# Shaping a nanobody against a bacterial aldehyde-activating protein

A tyrosine stood out at the binding site on this bacterial aldehyde-activating protein, projecting from a strand to meet both CDR1 and CDR3 of the starting nanobody. All structures and effects described here were computed, not measured in an experiment.

Target sequence: MKGSCACGNIQYELKDKFLIANYCHCSTCRKVHGAAFGTFGHAKAEAFQWIQGEESLIGYRSSEGNVRNFCQICGSNMPSVFAEINYVRIPLATLDDDPETKPVVHLYVKSKVPWFEIADTLPQYPEVVDLREWV

Starting nanobody: EVQLVESGGRLVRTGGSLRLSCAASGLTSSGPLASWFRQAPGKEREVVADIVLLDNKTWHADFVKGRFTISRDNAKNTVYLQMNSLKPEDTAVYYCARIDNFGDRNTIHWGQGTQVTVSS

Numbering runs sequentially along each chain, without an antibody scheme, making that tyrosine target Y87. Target residues are labelled as such, and all others belong to the binder. Each round began from the parent sequence, meaning the best design so far.

## Round 1: W59A

The framework replacement W59A left predicted affinity about level, and the parent sequence was kept. Tryptophan had rested against target K44, which alanine only grazed, while I108 picked up target F82. The large ring appeared dispensable in this setting.

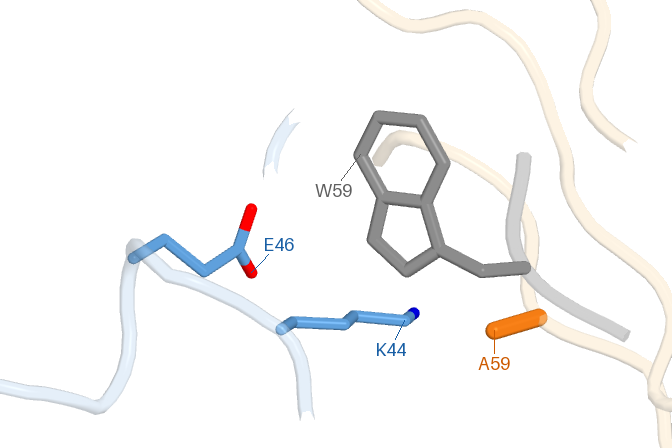
W59A near target K44 and E46, with the old side chain gray, the new one orange and target residues blue. In every panel, a dashed line is a polar contact in that particular model; the text goes by what most predictions agree on, which may be fewer bonds.

## Round 2: P32A and I99L

Predicted affinity fell with P32A in CDR1 and I99L in CDR3, so neither was retained. Proline had contacted target H42 and Y87, and isoleucine target I85 and Y87. The variant could not be placed reliably, and either change might have disturbed the fit around the tyrosine.

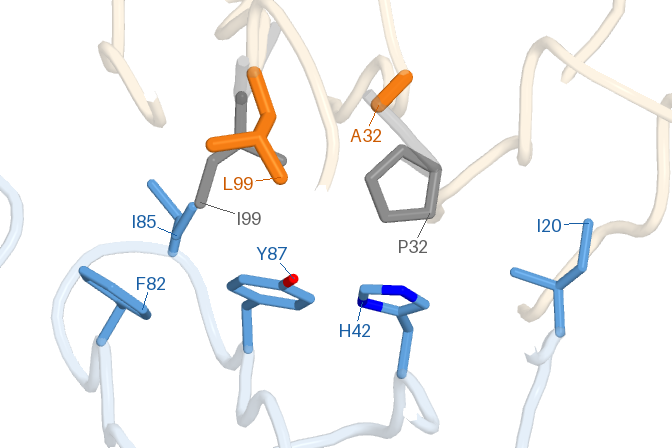
P32A and I99L beside target H42, I85 and Y87.

## Round 3: L33I

L33I in CDR1 produced a large predicted gain and entered the parent sequence. Leucine had lain against target L19 and Y87, whereas isoleucine kept only the tyrosine. D50 now packed against and hydrogen-bonded to target Y87, and L27 reached target R132, although L54 and N74 lost hydrogen bonds to target W134. Isoleucine branches closer to the backbone, which may have let its neighbours settle differently around the ring.

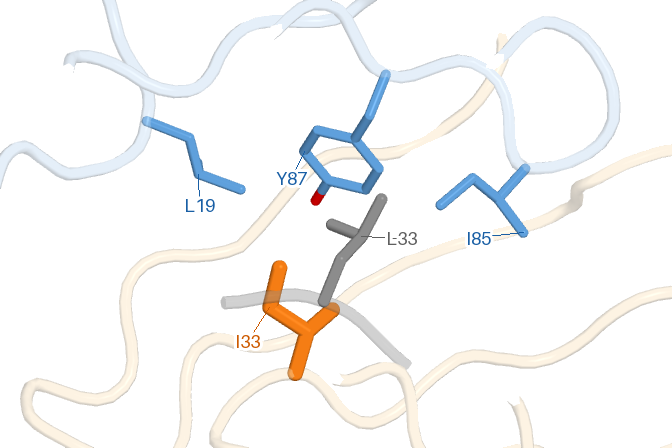
L33I with target L19, I85 and Y87.

## Round 4: N101H, F102N and I108L

Combining N101H, F102N and I108L in CDR3 sent predicted affinity sharply down, and the set was dropped. N101 and I108 had touched target I85, while F102 covered target I20, N22, H42 and L107. No dependable pose emerged. Losing the phenyl ring's nonpolar surface was one possible cause, but it was not tested alone.

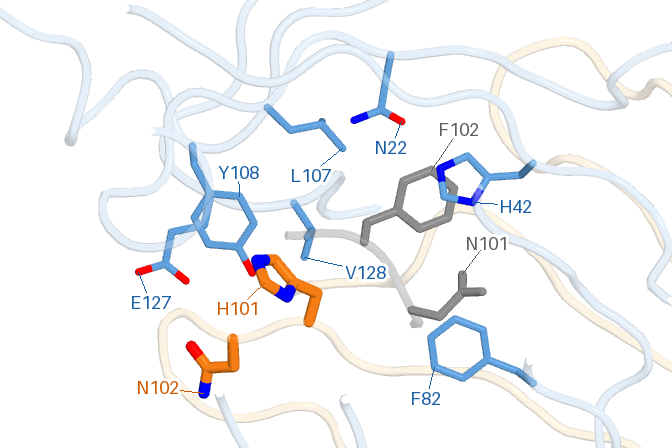
N101H and F102N laid onto the earlier pose, near target N22, H42, F82 and L107.

## Round 5: T28R and R105M

T28R in CDR1 with R105M in CDR3 gave a large predicted loss, leaving the parent sequence unchanged. The threonine had only brushed target D130 and R132, but R105 had hydrogen-bonded to target Y108 and formed a salt bridge with target E127. Methionine could not reproduce that chemistry, though without a trustworthy pose the new arginine remained a suspect too.

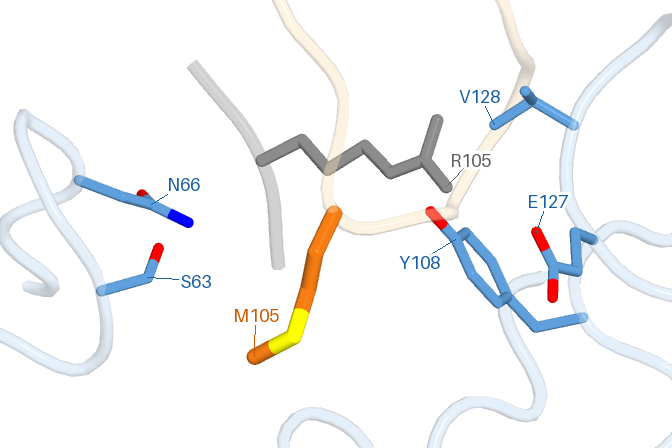
R105M overlaid on the earlier pose, beside target Y108, E127 and V128.

## Round 6: N101L and F102G

Predicted affinity rose with the CDR3 pair N101L and F102G, and both were carried forward. Asparagine had touched target I85 and bonded through its backbone to target R89; leucine instead lay against target H42 and Y87. Glycine surrendered the broad contacts of F102. Elsewhere, P32 gained target I20 and K57 bonded to the backbone of target F18. Leucine plausibly suited the aromatic patch, although this round did not separate the replacements.

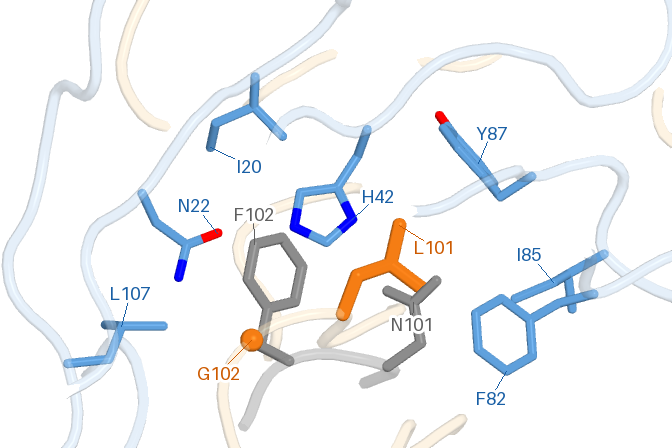
N101L and F102G among target I20, H42, Y87 and L107.

## Round 7: S30D and D104R

A steep predicted loss followed S30D in CDR1 and D104R in CDR3, and both were discarded. Position 30 stayed peripheral. D104 had formed a salt bridge with target R68 and backbone hydrogen bonds with target S63 and N66, whereas arginine engaged target Y108 instead. Reversing the charge beside a target arginine seemed the likelier cause, without being isolated.

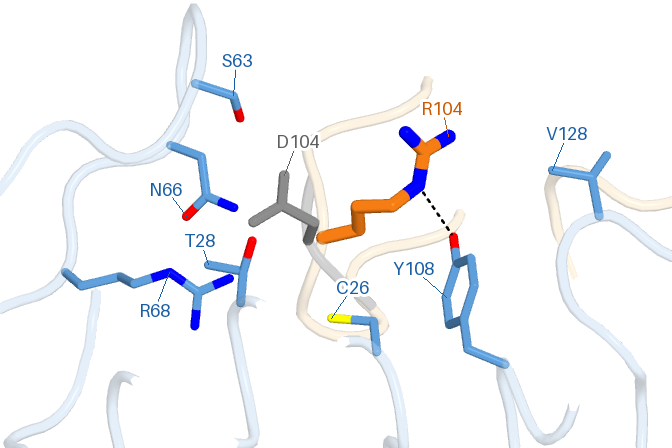
D104R with target S63, N66, R68 and Y108.

## Round 8: I33L, L101F and R105K

Together, I33L, L101F and R105K lowered predicted affinity, so the parent sequence stood. Position 33 still met target Y87, phenylalanine added target I20 to leucine's partners, and position 105 still skimmed target S63 and N66. K57 lost target L19. These contacts explained little, though I33L did undo an earlier gain.

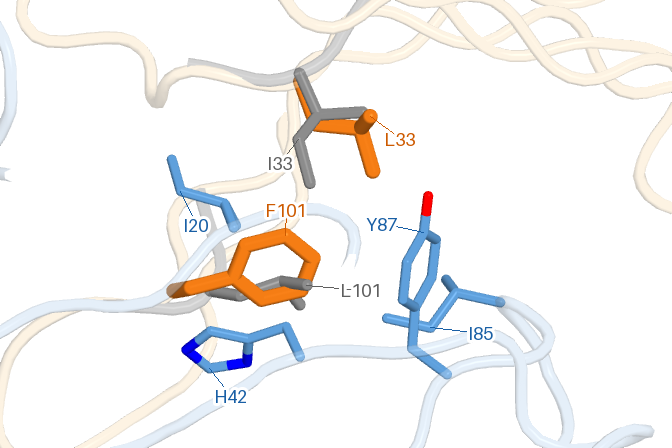
I33L and L101F near target I20, H42, I85 and Y87.

## Round 9: L101N

On its own, L101N caused a large fall in predicted affinity, and leucine stayed. Asparagine kept target H42 but lost target Y87, while I99 came away from target I85. Because only one residue changed, this supported a preference for leucine's nonpolar surface against the tyrosine, at least with glycine at 102.

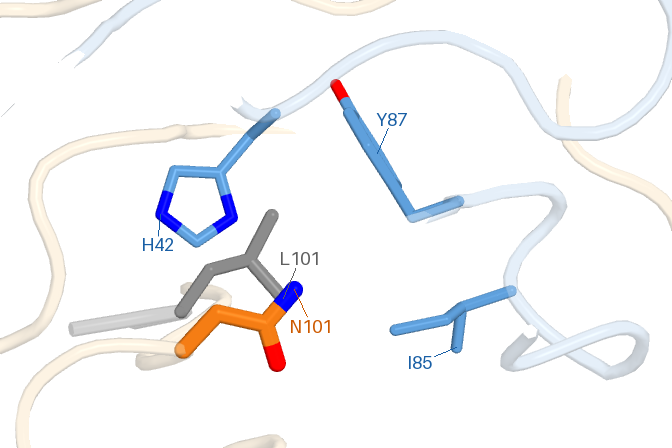
L101N beside target H42, I85 and Y87.

## Round 10: S29K and L101W

Pairing S29K in CDR1 with L101W brought a heavy predicted loss, and neither was kept. Serine had sat loosely by target V128, V129, D130 and R132, and leucine against target H42 and Y87. Tryptophan may have been too bulky, or lysine unwelcome near the arginine, but the variant's placement was too uncertain to tell.

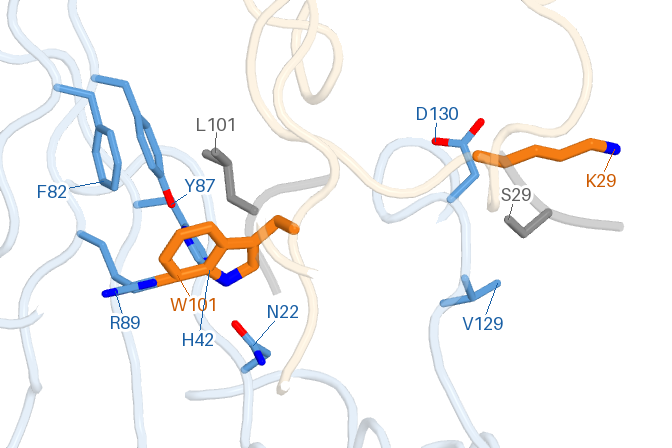
S29K and L101W with target H42, Y87, V129 and D130.

## Round 11: D50Y

Predicted affinity dropped with D50Y in CDR2, so aspartate remained. It had formed a salt bridge with target K44 and a hydrogen bond with target Y87. Tyrosine instead leaned on target L19 and K44 and bonded to the backbone of target I85 and N86, while I33 lost target Y87. The new contacts apparently could not make up for a well-placed carboxylate.

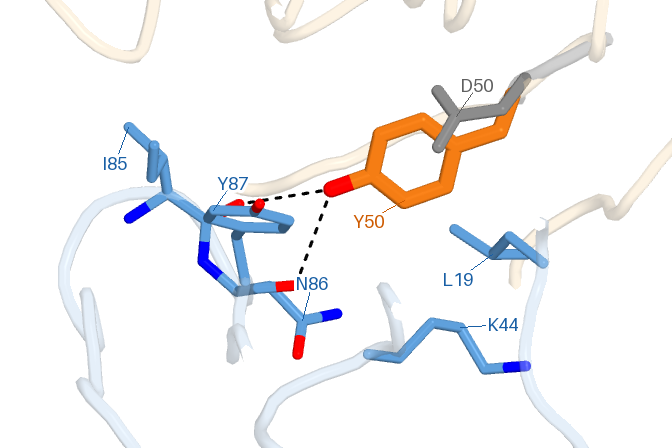
D50Y among target L19, K44, I85, N86 and Y87.

## Round 12: D100N

D100N in CDR3 raised predicted affinity and joined the parent sequence. Both side chains contacted target V128, but asparagine added a hydrogen bond to the backbone of target V129. An amide can donate a hydrogen bond where a carboxylate cannot, which offered a reasonable explanation.

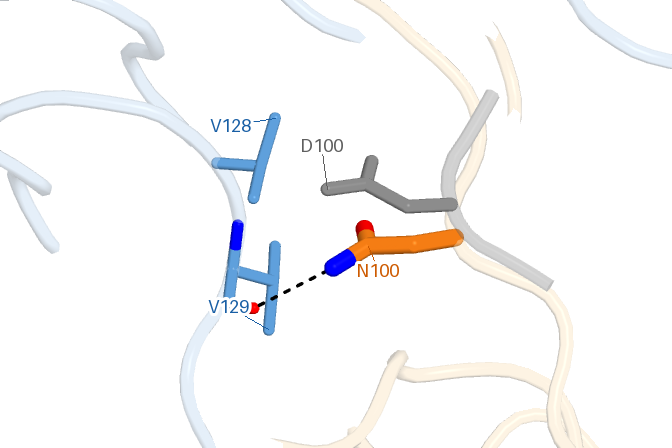
D100N next to target V128 and V129.

## Round 13: I33L, L101F and G102F

With I33L, L101F and G102F, predicted affinity fell a long way, and the trio was set aside. L33 retained target Y87, F101 spread onto target F82 and I85, and F102 reached target I20, H42 and L107. However, the binder shifted, separating L53 from target L131 and breaking the bond from K57 to target F18. The added local packing may have cost overall fit.

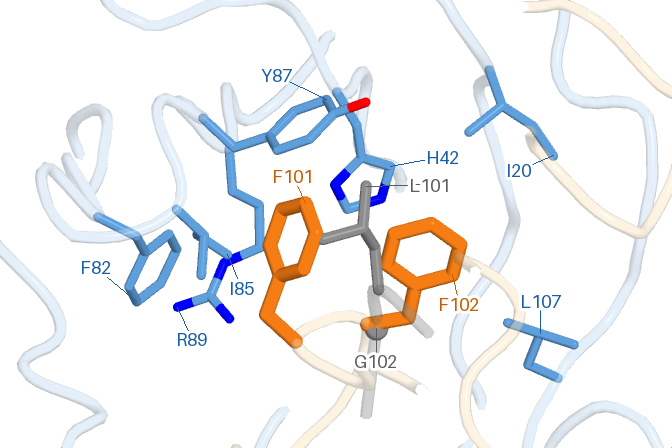
L101F and G102F amid target I20, H42, F82, Y87 and L107.

## Round 14: P32G and G102H

P32G and G102H led to a large predicted loss and were not adopted. Proline had nestled against target I20 and V129, whereas G32 held no lasting contact. H102 hydrogen-bonded to target N22, but the pose moved and N100 lost target V128 and V129. A looser CDR1, crowding at 102, or both could have been responsible.

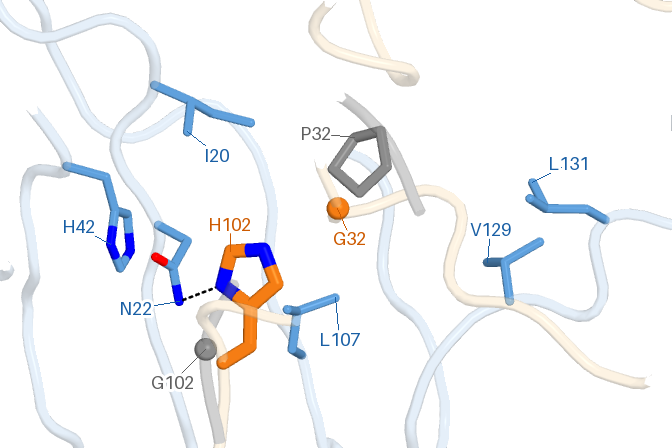
P32G and G102H near target I20, N22, L107 and V129.

## Round 15: S30G, R105P and N106V

The combination of S30G, R105P and N106V yielded a predicted gain and became the parent sequence. Positions 30 and 105 made only glancing contact before and after, while position 106 exchanged target I85 for target N66 and F82. S29 gained a hydrogen bond to the backbone of target L131, though N100 lost its bond to target V129. Valine's packing or proline's stiffening of CDR3 may have helped, but no replacement could be credited individually.

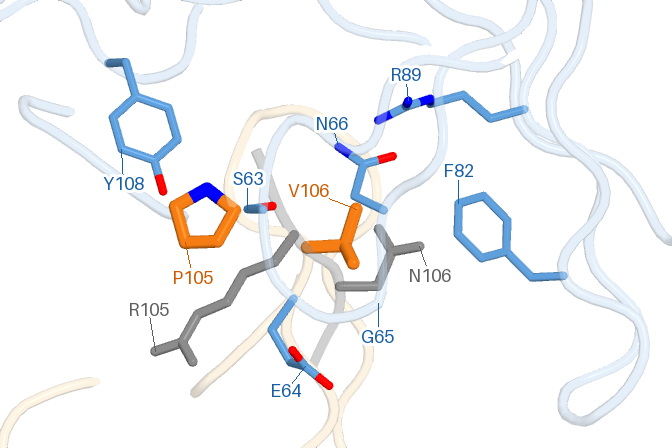
R105P and N106V beside target S63, N66, F82 and Y108.

## Round 16: L54Y and L101I

L54Y in CDR2 plus L101I reduced predicted affinity, and the parent sequence was retained. L54 had contacted target I20, V105, V129 and L131, while tyrosine moved to target V104 and W134. I101 kept target F82 and Y87 and added target H42, but lacked leucine's contact with target I85 and backbone bond to target R89. Either change of shape might have loosened the fit.

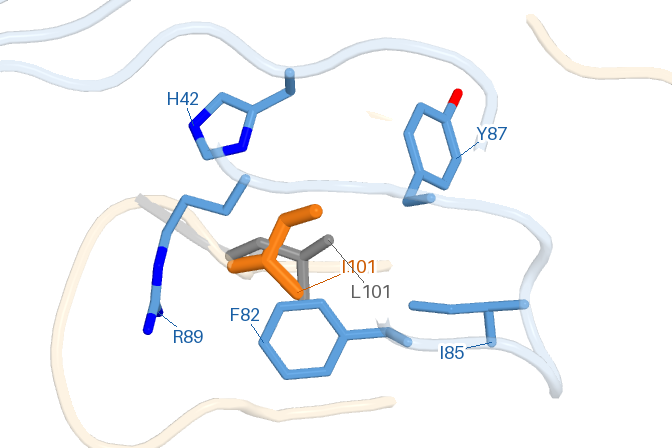
L101I with target H42, F82, I85, Y87 and R89.

## The resulting design

The best design came from round 15 and carried S30G, L33I, D100N, N101L, F102G, R105P and N106V. Its interface was confidently modelled, and its predicted affinity was far above that of the starting nanobody.

Final sequence: EVQLVESGGRLVRTGGSLRLSCAASGLTSGGPIASWFRQAPGKEREVVADIVLLDNKTWHADFVKGRFTISRDNAKNTVYLQMNSLKPEDTAVYYCARINLGGDPVTIHWGQGTQVTVSS

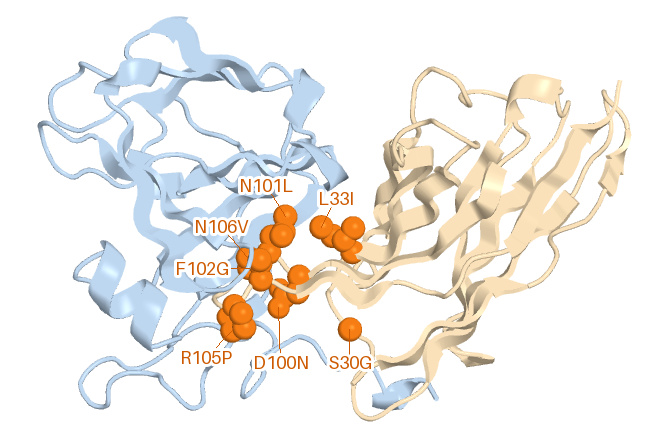
The final complex, with the target pale blue, the binder pale orange and side chains differing from the start as orange spheres.

## What this target wants from a binder

The predictions favored medium-sized aliphatic side chains around target Y87, specifically isoleucine at 33 and leucine at 101, each supported by a single replacement. Single changes also favored aspartate at 50, facing target K44 and Y87, and asparagine at 100.

With less certainty, since the evidence came from combined changes, they favored P32 and L54 against target I20 and V129, D104 opposite target R68, glycine at 102 beside L101, and P105 with V106 near target N66 and F82.

The changes to avoid were asparagine at 101 next to G102, tyrosine at 50 and, probably, a positive charge at 104. Every combination that introduced an aromatic ring at 101 or 102 also lowered predicted affinity, even when the ring made additional contacts.